The target is Stress-response A/B barrel domain-containing protein.

Target sequence (residues named without a prefix): MVKHIVMWKLKEEAEGKTKKENAEIIKNSLESLKNKISEIVEIEVGINWNDSDAAYDVVLYSVFNTREDLDSYQVNPHHVEAAGYIKKVVESRIVADYDK

Starting antibody Fv (H: for heavy, L: for light, each chain numbered sequentially): VH: EVQLVQSGAEVKKPGESLKISCKGSGYDFEGSLTGWVRQMPGKGLEWMGMILHFIDLIRYSPSFQGQVTISADKSITTAYLQWSSLKASDTAMYYCARNDVLSPKNAYSPWGQGTLVTVSS VL: DIVMTQTPLSSPVTLGQPASISCRSSQSLLNSAGDTLLSWLQQRPGQPPRLLIYKVSNRASGVPDRFSGSGAGTDFTLKISRVEAEDVGVYYCMQTVRVLVTFGGGTKVEIK

None of these antibodies has been made or assayed, so every structure and outcome is a prediction.

What happens with histidine in place of H:Ile55 and tyrosine in place of L:Ser32? The mutant is a poorer predicted binder, and the starting design remains the baseline. H:Ile55, in CDR-H2, rests against Gln74 and Arg93, while L:Ser32, in CDR-L1, grazes the target around Ser38. The mutant cannot be placed reliably, so its contacts offer no explanation.

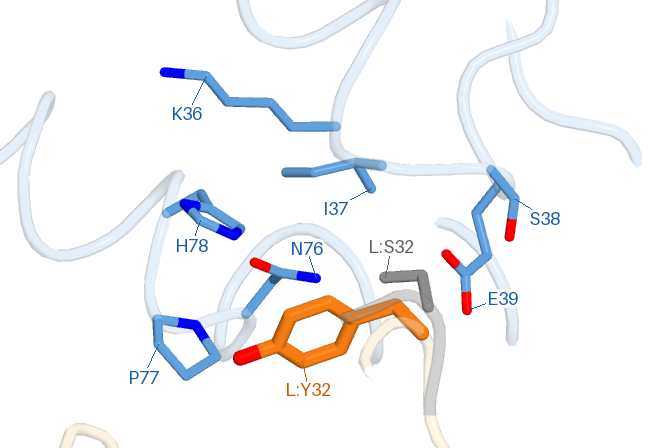
Tyrosine in place of L:Ser32 near Ser38, Glu39 and Asn76, with the old side chain gray, the new one orange and the target blue. In every panel, a dashed line is a polar contact in that particular model; the discussion ignores those that don't recur across predictions.

Does isoleucine in place of L:Val99 matter? Predicted binding is about the same, so valine stays. Both side chains meet Asp71 and Val75 from CDR-L3, and the extra carbon finds no new partner.

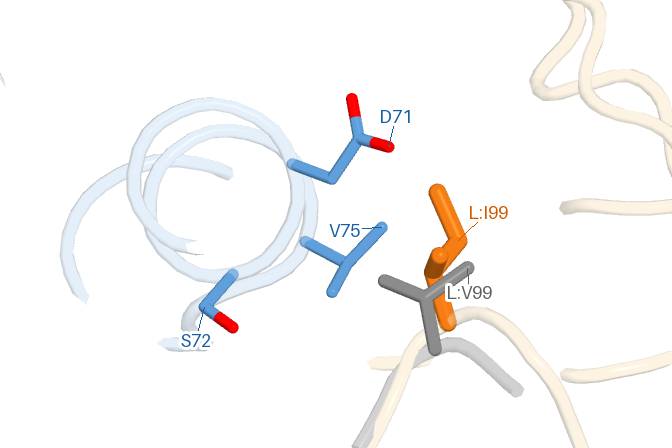
Isoleucine in place of L:Val99, beside Asp71, Ser72 and Val75.

What about phenylalanine in place of H:Leu52 with arginine in place of L:Ser32? The pair leaves predicted binding much as it is and is not kept. Phenylalanine packs against Val75 and Val80, while arginine hydrogen-bonds to Ser38 and forms a salt bridge with Glu39. However, H:Val101 loses Val80 and H:Leu102 loses Glu81, which may offset those gains.

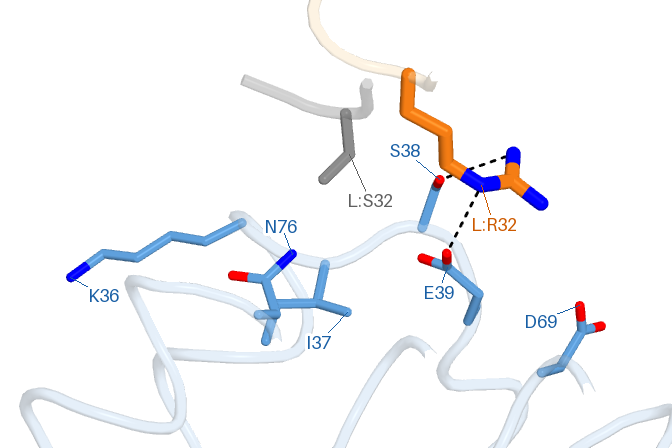
Arginine in place of L:Ser32, near Ser38 and Glu39.

How does histidine in place of L:Arg98 fare? By the model, it is about as likely to bind, and the baseline stands. This CDR-L3 arginine only brushes Glu68 and histidine has no lasting contact, so little seems to be at stake.

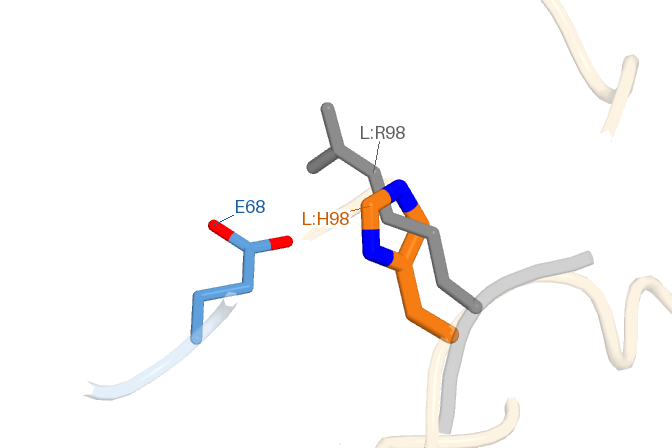
Histidine in place of L:Arg98, with Glu68.

What follows from glutamine in place of H:Ile55 and histidine in place of H:Arg59? Together they are predicted to impair binding, and both are dropped. They remove the isoleucine that lies against Gln74 and Arg93 and the arginine that forms a salt bridge with Asp71. Either loss could matter, and the mutant has no dependable modelled position to inspect.

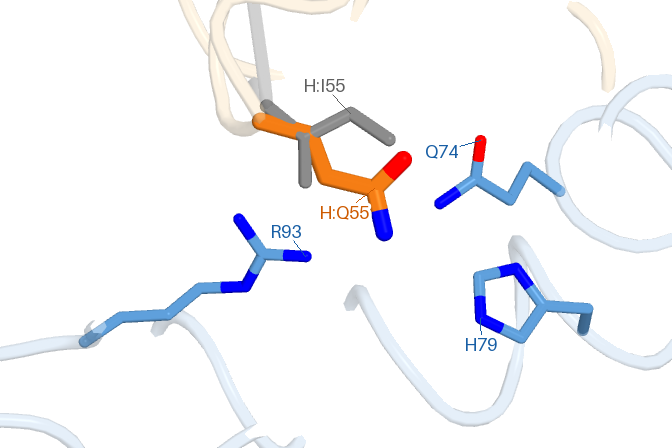
Glutamine in place of H:Ile55, near Gln74, His79 and Arg93.

What do threonine in place of H:Gly31 and isoleucine in place of H:Val101 do? They are predicted to improve binding, and both enter the baseline. In CDR-H1, threonine packs against Val80, which glycine hardly reaches. In CDR-H3, isoleucine keeps Val80 and adds Val75 and Pro77. Fuller cover of this nonpolar, helical patch probably helps, though this mutant cannot separate the two changes.

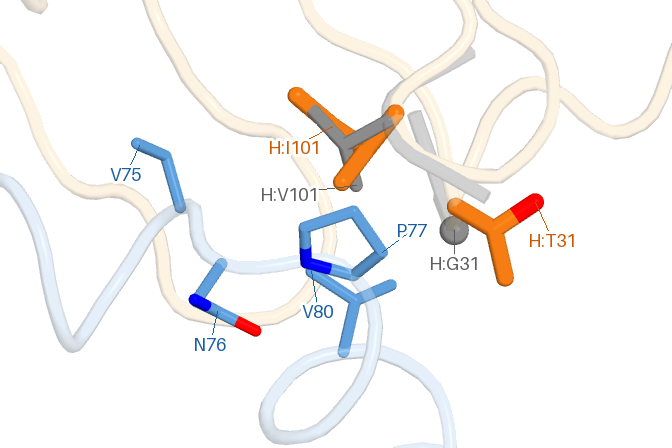
Isoleucine in place of H:Val101 and threonine in place of H:Gly31, with Val75, Pro77 and Val80.

Does phenylalanine in place of H:Ile55 make a difference? The complex is predicted to be about as stable, so isoleucine remains. The ring trades Gln74 and Arg93 for His79 and Ala83. Next door, H:Phe54 shifts from Val80 to Gly84 and Lys87, while H:Glu30 stops packing against Lys87.

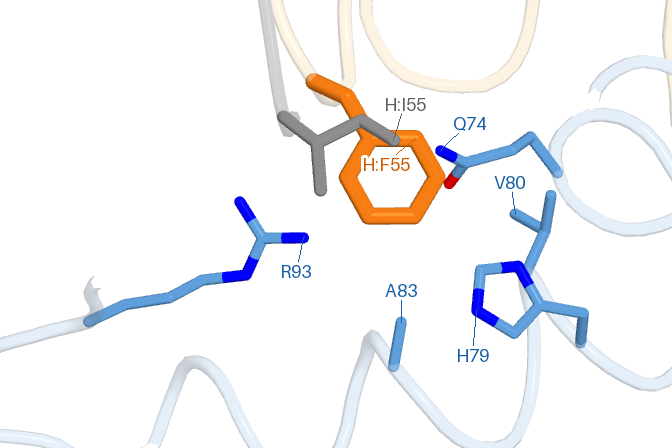
Phenylalanine in place of H:Ile55, among Gln74, His79, Ala83 and Arg93.

And tyrosine in place of H:Phe54? Predicted binding hardly moves, and the baseline is unchanged. Tyrosine retains Val80 and Ala83 and adds hydrogen bonds to His79 and the backbone of Gln74. These may only repay the cost of taking its hydroxyl out of water.

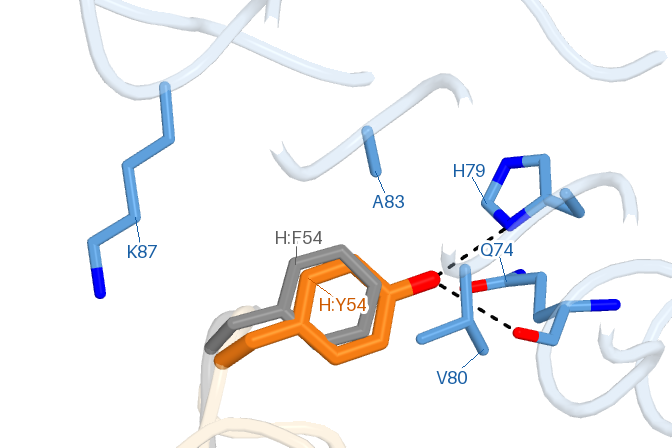
Tyrosine in place of H:Phe54, with Gln74, His79, Val80 and Ala83.

What is the effect of leucine in place of H:Phe54? It is predicted to strengthen binding and is carried forward. Leucine holds Val80 and Ala83 and also reaches Gly84 and Lys87. A branched nonpolar side chain may fit this face of the helix more closely than either flat ring.

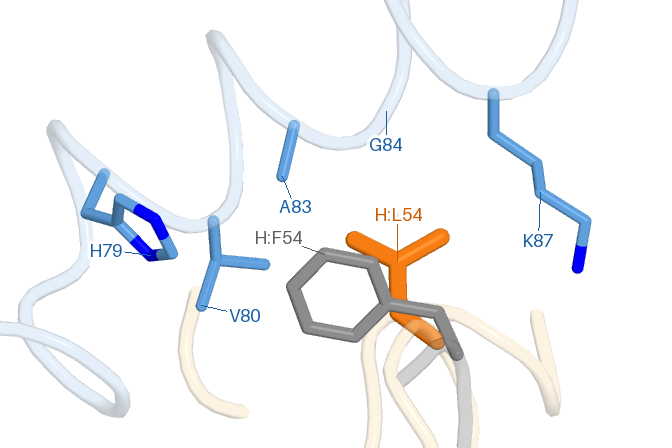
Leucine in place of H:Phe54, beside Val80, Ala83, Gly84 and Lys87.

How do asparagine in place of H:Arg59 and tyrosine in place of H:Ile101 compare with the baseline? This mutant is a far poorer predicted binder and is set aside. Asparagine offers Asp71 a hydrogen bond instead of a salt bridge, and tyrosine keeps Val75 but loses Pro77 and Val80. Elsewhere, H:Thr31 leaves Val80, H:Ile55 takes over Ala83 from H:Leu54, and H:Asp56 replaces H:Glu30 as the charge partner of Lys87. The interface appears to shift, and either change could be responsible.

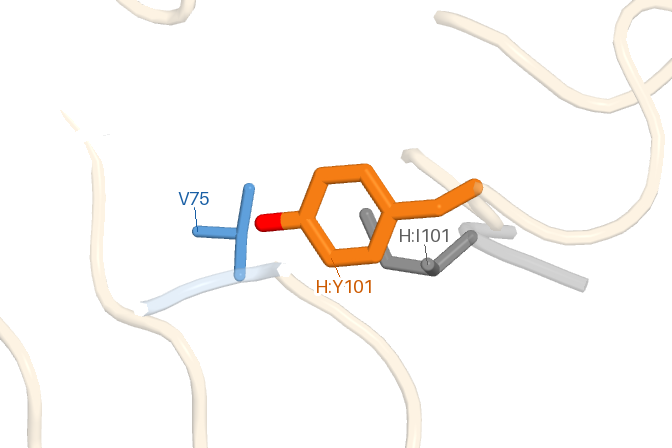
Tyrosine in place of H:Ile101 near Val75, with the old binder laid onto the new pose.

What does aspartate in place of H:Thr31 do? The change is predicted to weaken binding, so threonine stays. Threonine sits against Val80, whereas aspartate only skims Val80 and Gly84. A carboxylate, which prefers water, probably suits this nonpolar spot poorly.

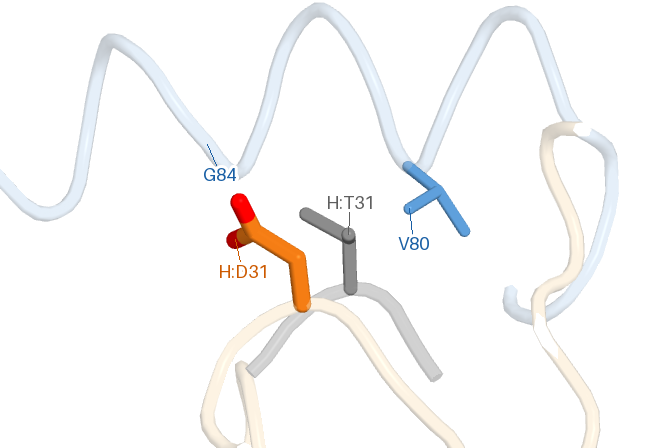
Aspartate in place of H:Thr31, near Val80 and Gly84.

What if valine returns in place of H:Ile101? Predicted binding is similar, and the baseline keeps isoleucine. Valine gives up Val75 but still covers Pro77 and Val80. This suggests that H:Thr31 supplies much of the earlier paired gain, although H:Leu54 has been added since.

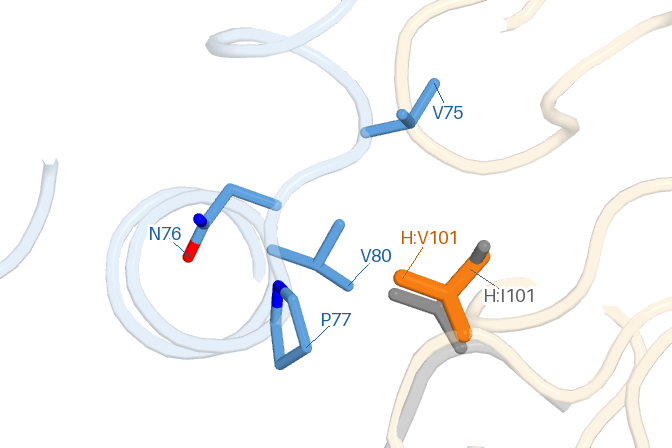
Valine in place of H:Ile101, with Val75, Pro77 and Val80.

How does glutamate in place of H:His53 fare? It is predicted to stabilize the complex and joins the baseline. Histidine has no consistent partner, whereas the glutamate's backbone hydrogen-bonds to Lys87. H:Ile55 also gains contact with His79 and a backbone hydrogen bond to Arg93, while H:Leu52 loses Val75. The benefit may come from CDR-H2 settling differently, with a negative charge near the target's lysine.

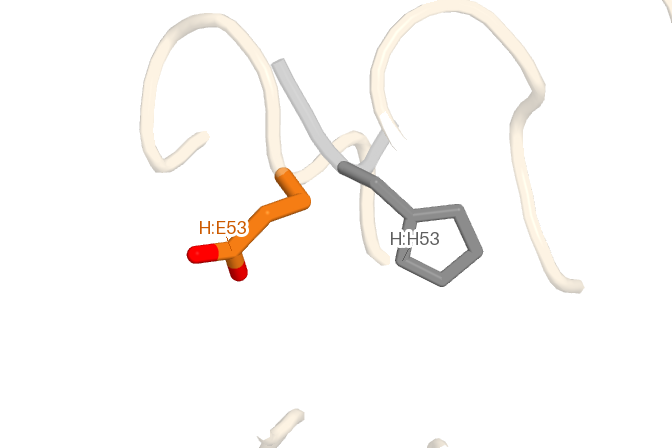
Glutamate in place of H:His53, with no target residue close enough to draw.

Does histidine in place of L:Ser32 matter? It makes little difference to predicted binding and is not adopted. Serine lightly touches Ser38, Glu39 and Asn76, while histidine packs against and hydrogen-bonds to the first two. Water may serve this polar target loop about equally well.

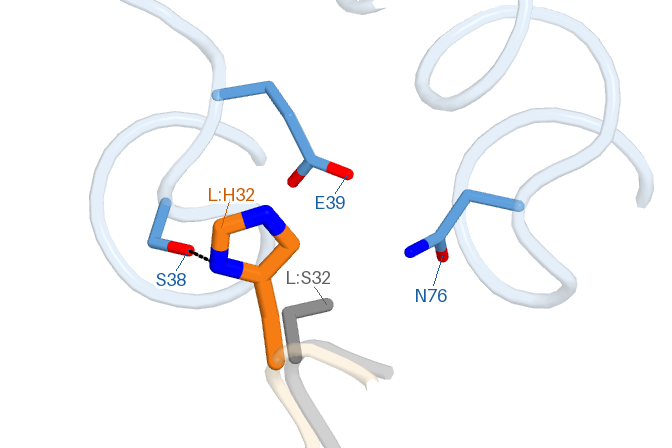
Histidine in place of L:Ser32, beside Ser38, Glu39 and Asn76.

What comes of aspartate in place of H:Leu54? By the model, the mutant is much less likely to bind, so leucine stays. Aspartate forms a salt bridge with Lys87 but gives up leucine's packing along the helix and its backbone hydrogen bond to that lysine. H:Ile55 also loses its bond to Arg93, and H:Leu102 loses Val80. One charge pair apparently cannot replace this nonpolar contact.

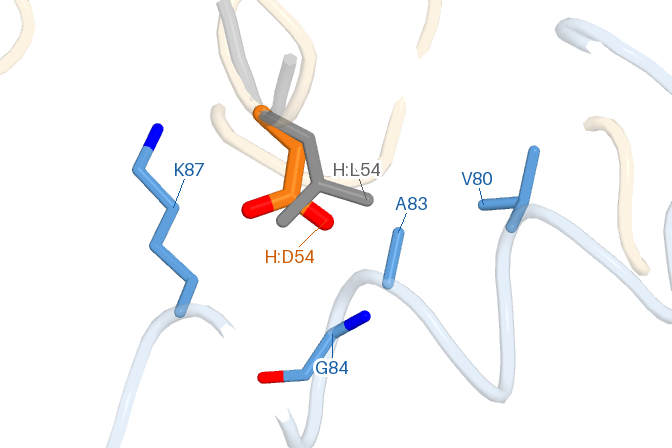
Aspartate in place of H:Leu54, with Val80, Ala83, Gly84 and Lys87.

What about glycine in place of H:Pro104? This mutant is a better predicted binder and becomes the baseline. Neither residue steadily touches the target, so contacts do not explain the result. Glycine may let CDR-H3 adopt a shape that proline restricts.

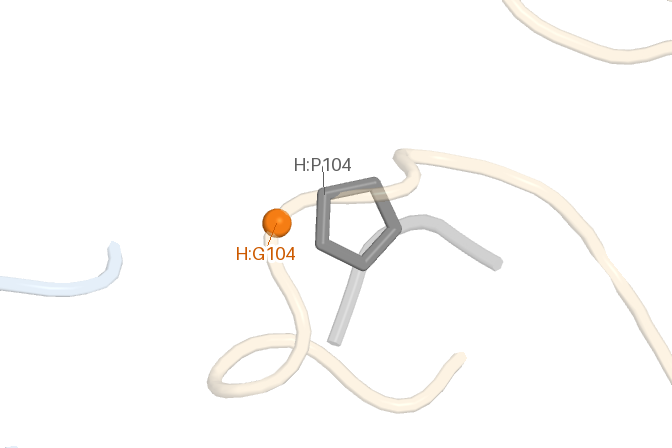
Glycine in place of H:Pro104, with no target residue near enough to show.

What happens with tyrosine in place of H:Ile55? It is predicted to destabilize the complex, and isoleucine is retained. Tyrosine keeps Gln74 and His79, adds Ala83, and hydrogen-bonds to His79 and the Gln74 backbone. Yet the backbone bond to Arg93 disappears. That loss, or the cost of burying a hydroxyl, may outweigh the additions.

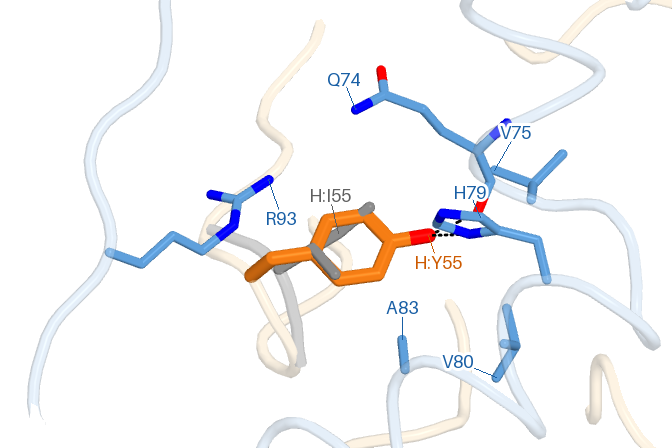
Tyrosine in place of H:Ile55, among Gln74, His79, Ala83 and Arg93.

How do tyrosine in place of H:Thr31 and phenylalanine in place of L:Val99 fare? The pair is predicted to weaken binding and is not kept. Tyrosine retains Val80 and adds Gly84, while phenylalanine keeps Asp71 but loses Val75. L:Ser32 gains a hydrogen bond to Ser38. Either ring may be too bulky for its site, but their effects cannot be separated.

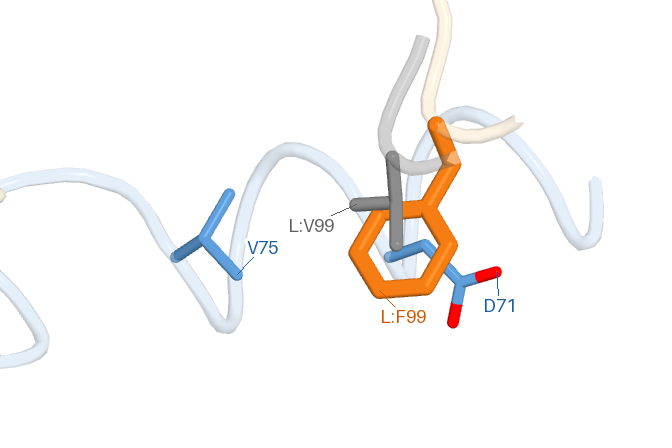
Phenylalanine in place of L:Val99, beside Asp71 and Val75.

The best design overall carries H:Thr31, H:Glu53, H:Leu54, H:Ile101 and H:Gly104, with the light chain unchanged. It is a far better predicted binder than the start, and its interface is modelled with confidence.

Its sequence is: VH: EVQLVQSGAEVKKPGESLKISCKGSGYDFETSLTGWVRQMPGKGLEWMGMILELIDLIRYSPSFQGQVTISADKSITTAYLQWSSLKASDTAMYYCARNDILSGKNAYSPWGQGTLVTVSS VL: DIVMTQTPLSSPVTLGQPASISCRSSQSLLNSAGDTLLSWLQQRPGQPPRLLIYKVSNRASGVPDRFSGSGAGTDFTLKISRVEAEDVGVYYCMQTVRVLVTFGGGTKVEIK

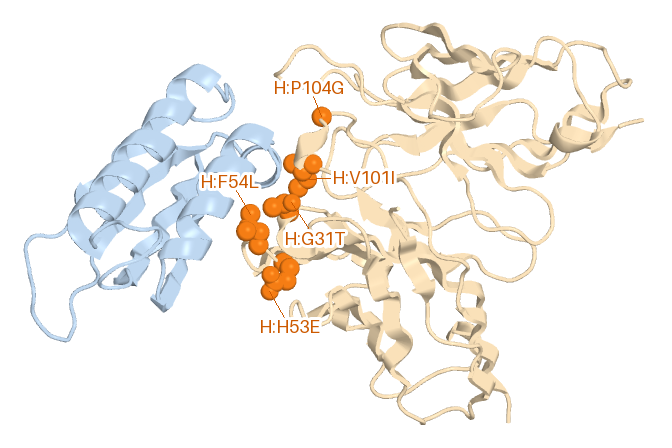
The whole final complex, with the target pale blue, the binder pale orange and the side chains that differ from the start as orange spheres.

The predictions favor compact, largely nonpolar side chains over the target's helical surface from Val75 to Lys87. H:Leu54 lies along Val80, Ala83, Gly84 and Lys87, H:Thr31 meets Val80, and H:Ile101 (or valine) joins H:Leu102 over Pro77 and Val80. Alongside them, H:Ile55 and H:Leu57 cover Gln74, and L:Val99 covers Asp71 and Val75. Complementary charges flank this patch: in the final model, H:Arg59 forms a salt bridge with Asp71 and H:Glu53 forms one with Lys87. Away from direct contact, glycine is preferred to proline at H:104.

The predictions argue against aspartate at H:31 or H:54 and tyrosine at H:55. Less certainly, because the changes come in pairs, they disfavor replacing H:Arg59, putting histidine or glutamine at H:55, and placing aromatic rings at H:31, H:101 or L:99. Extra hydrogen bonds to Ser38, Glu39 or His79 bring no predicted gain in these mutants, so close nonpolar fit around Val80 deserves priority.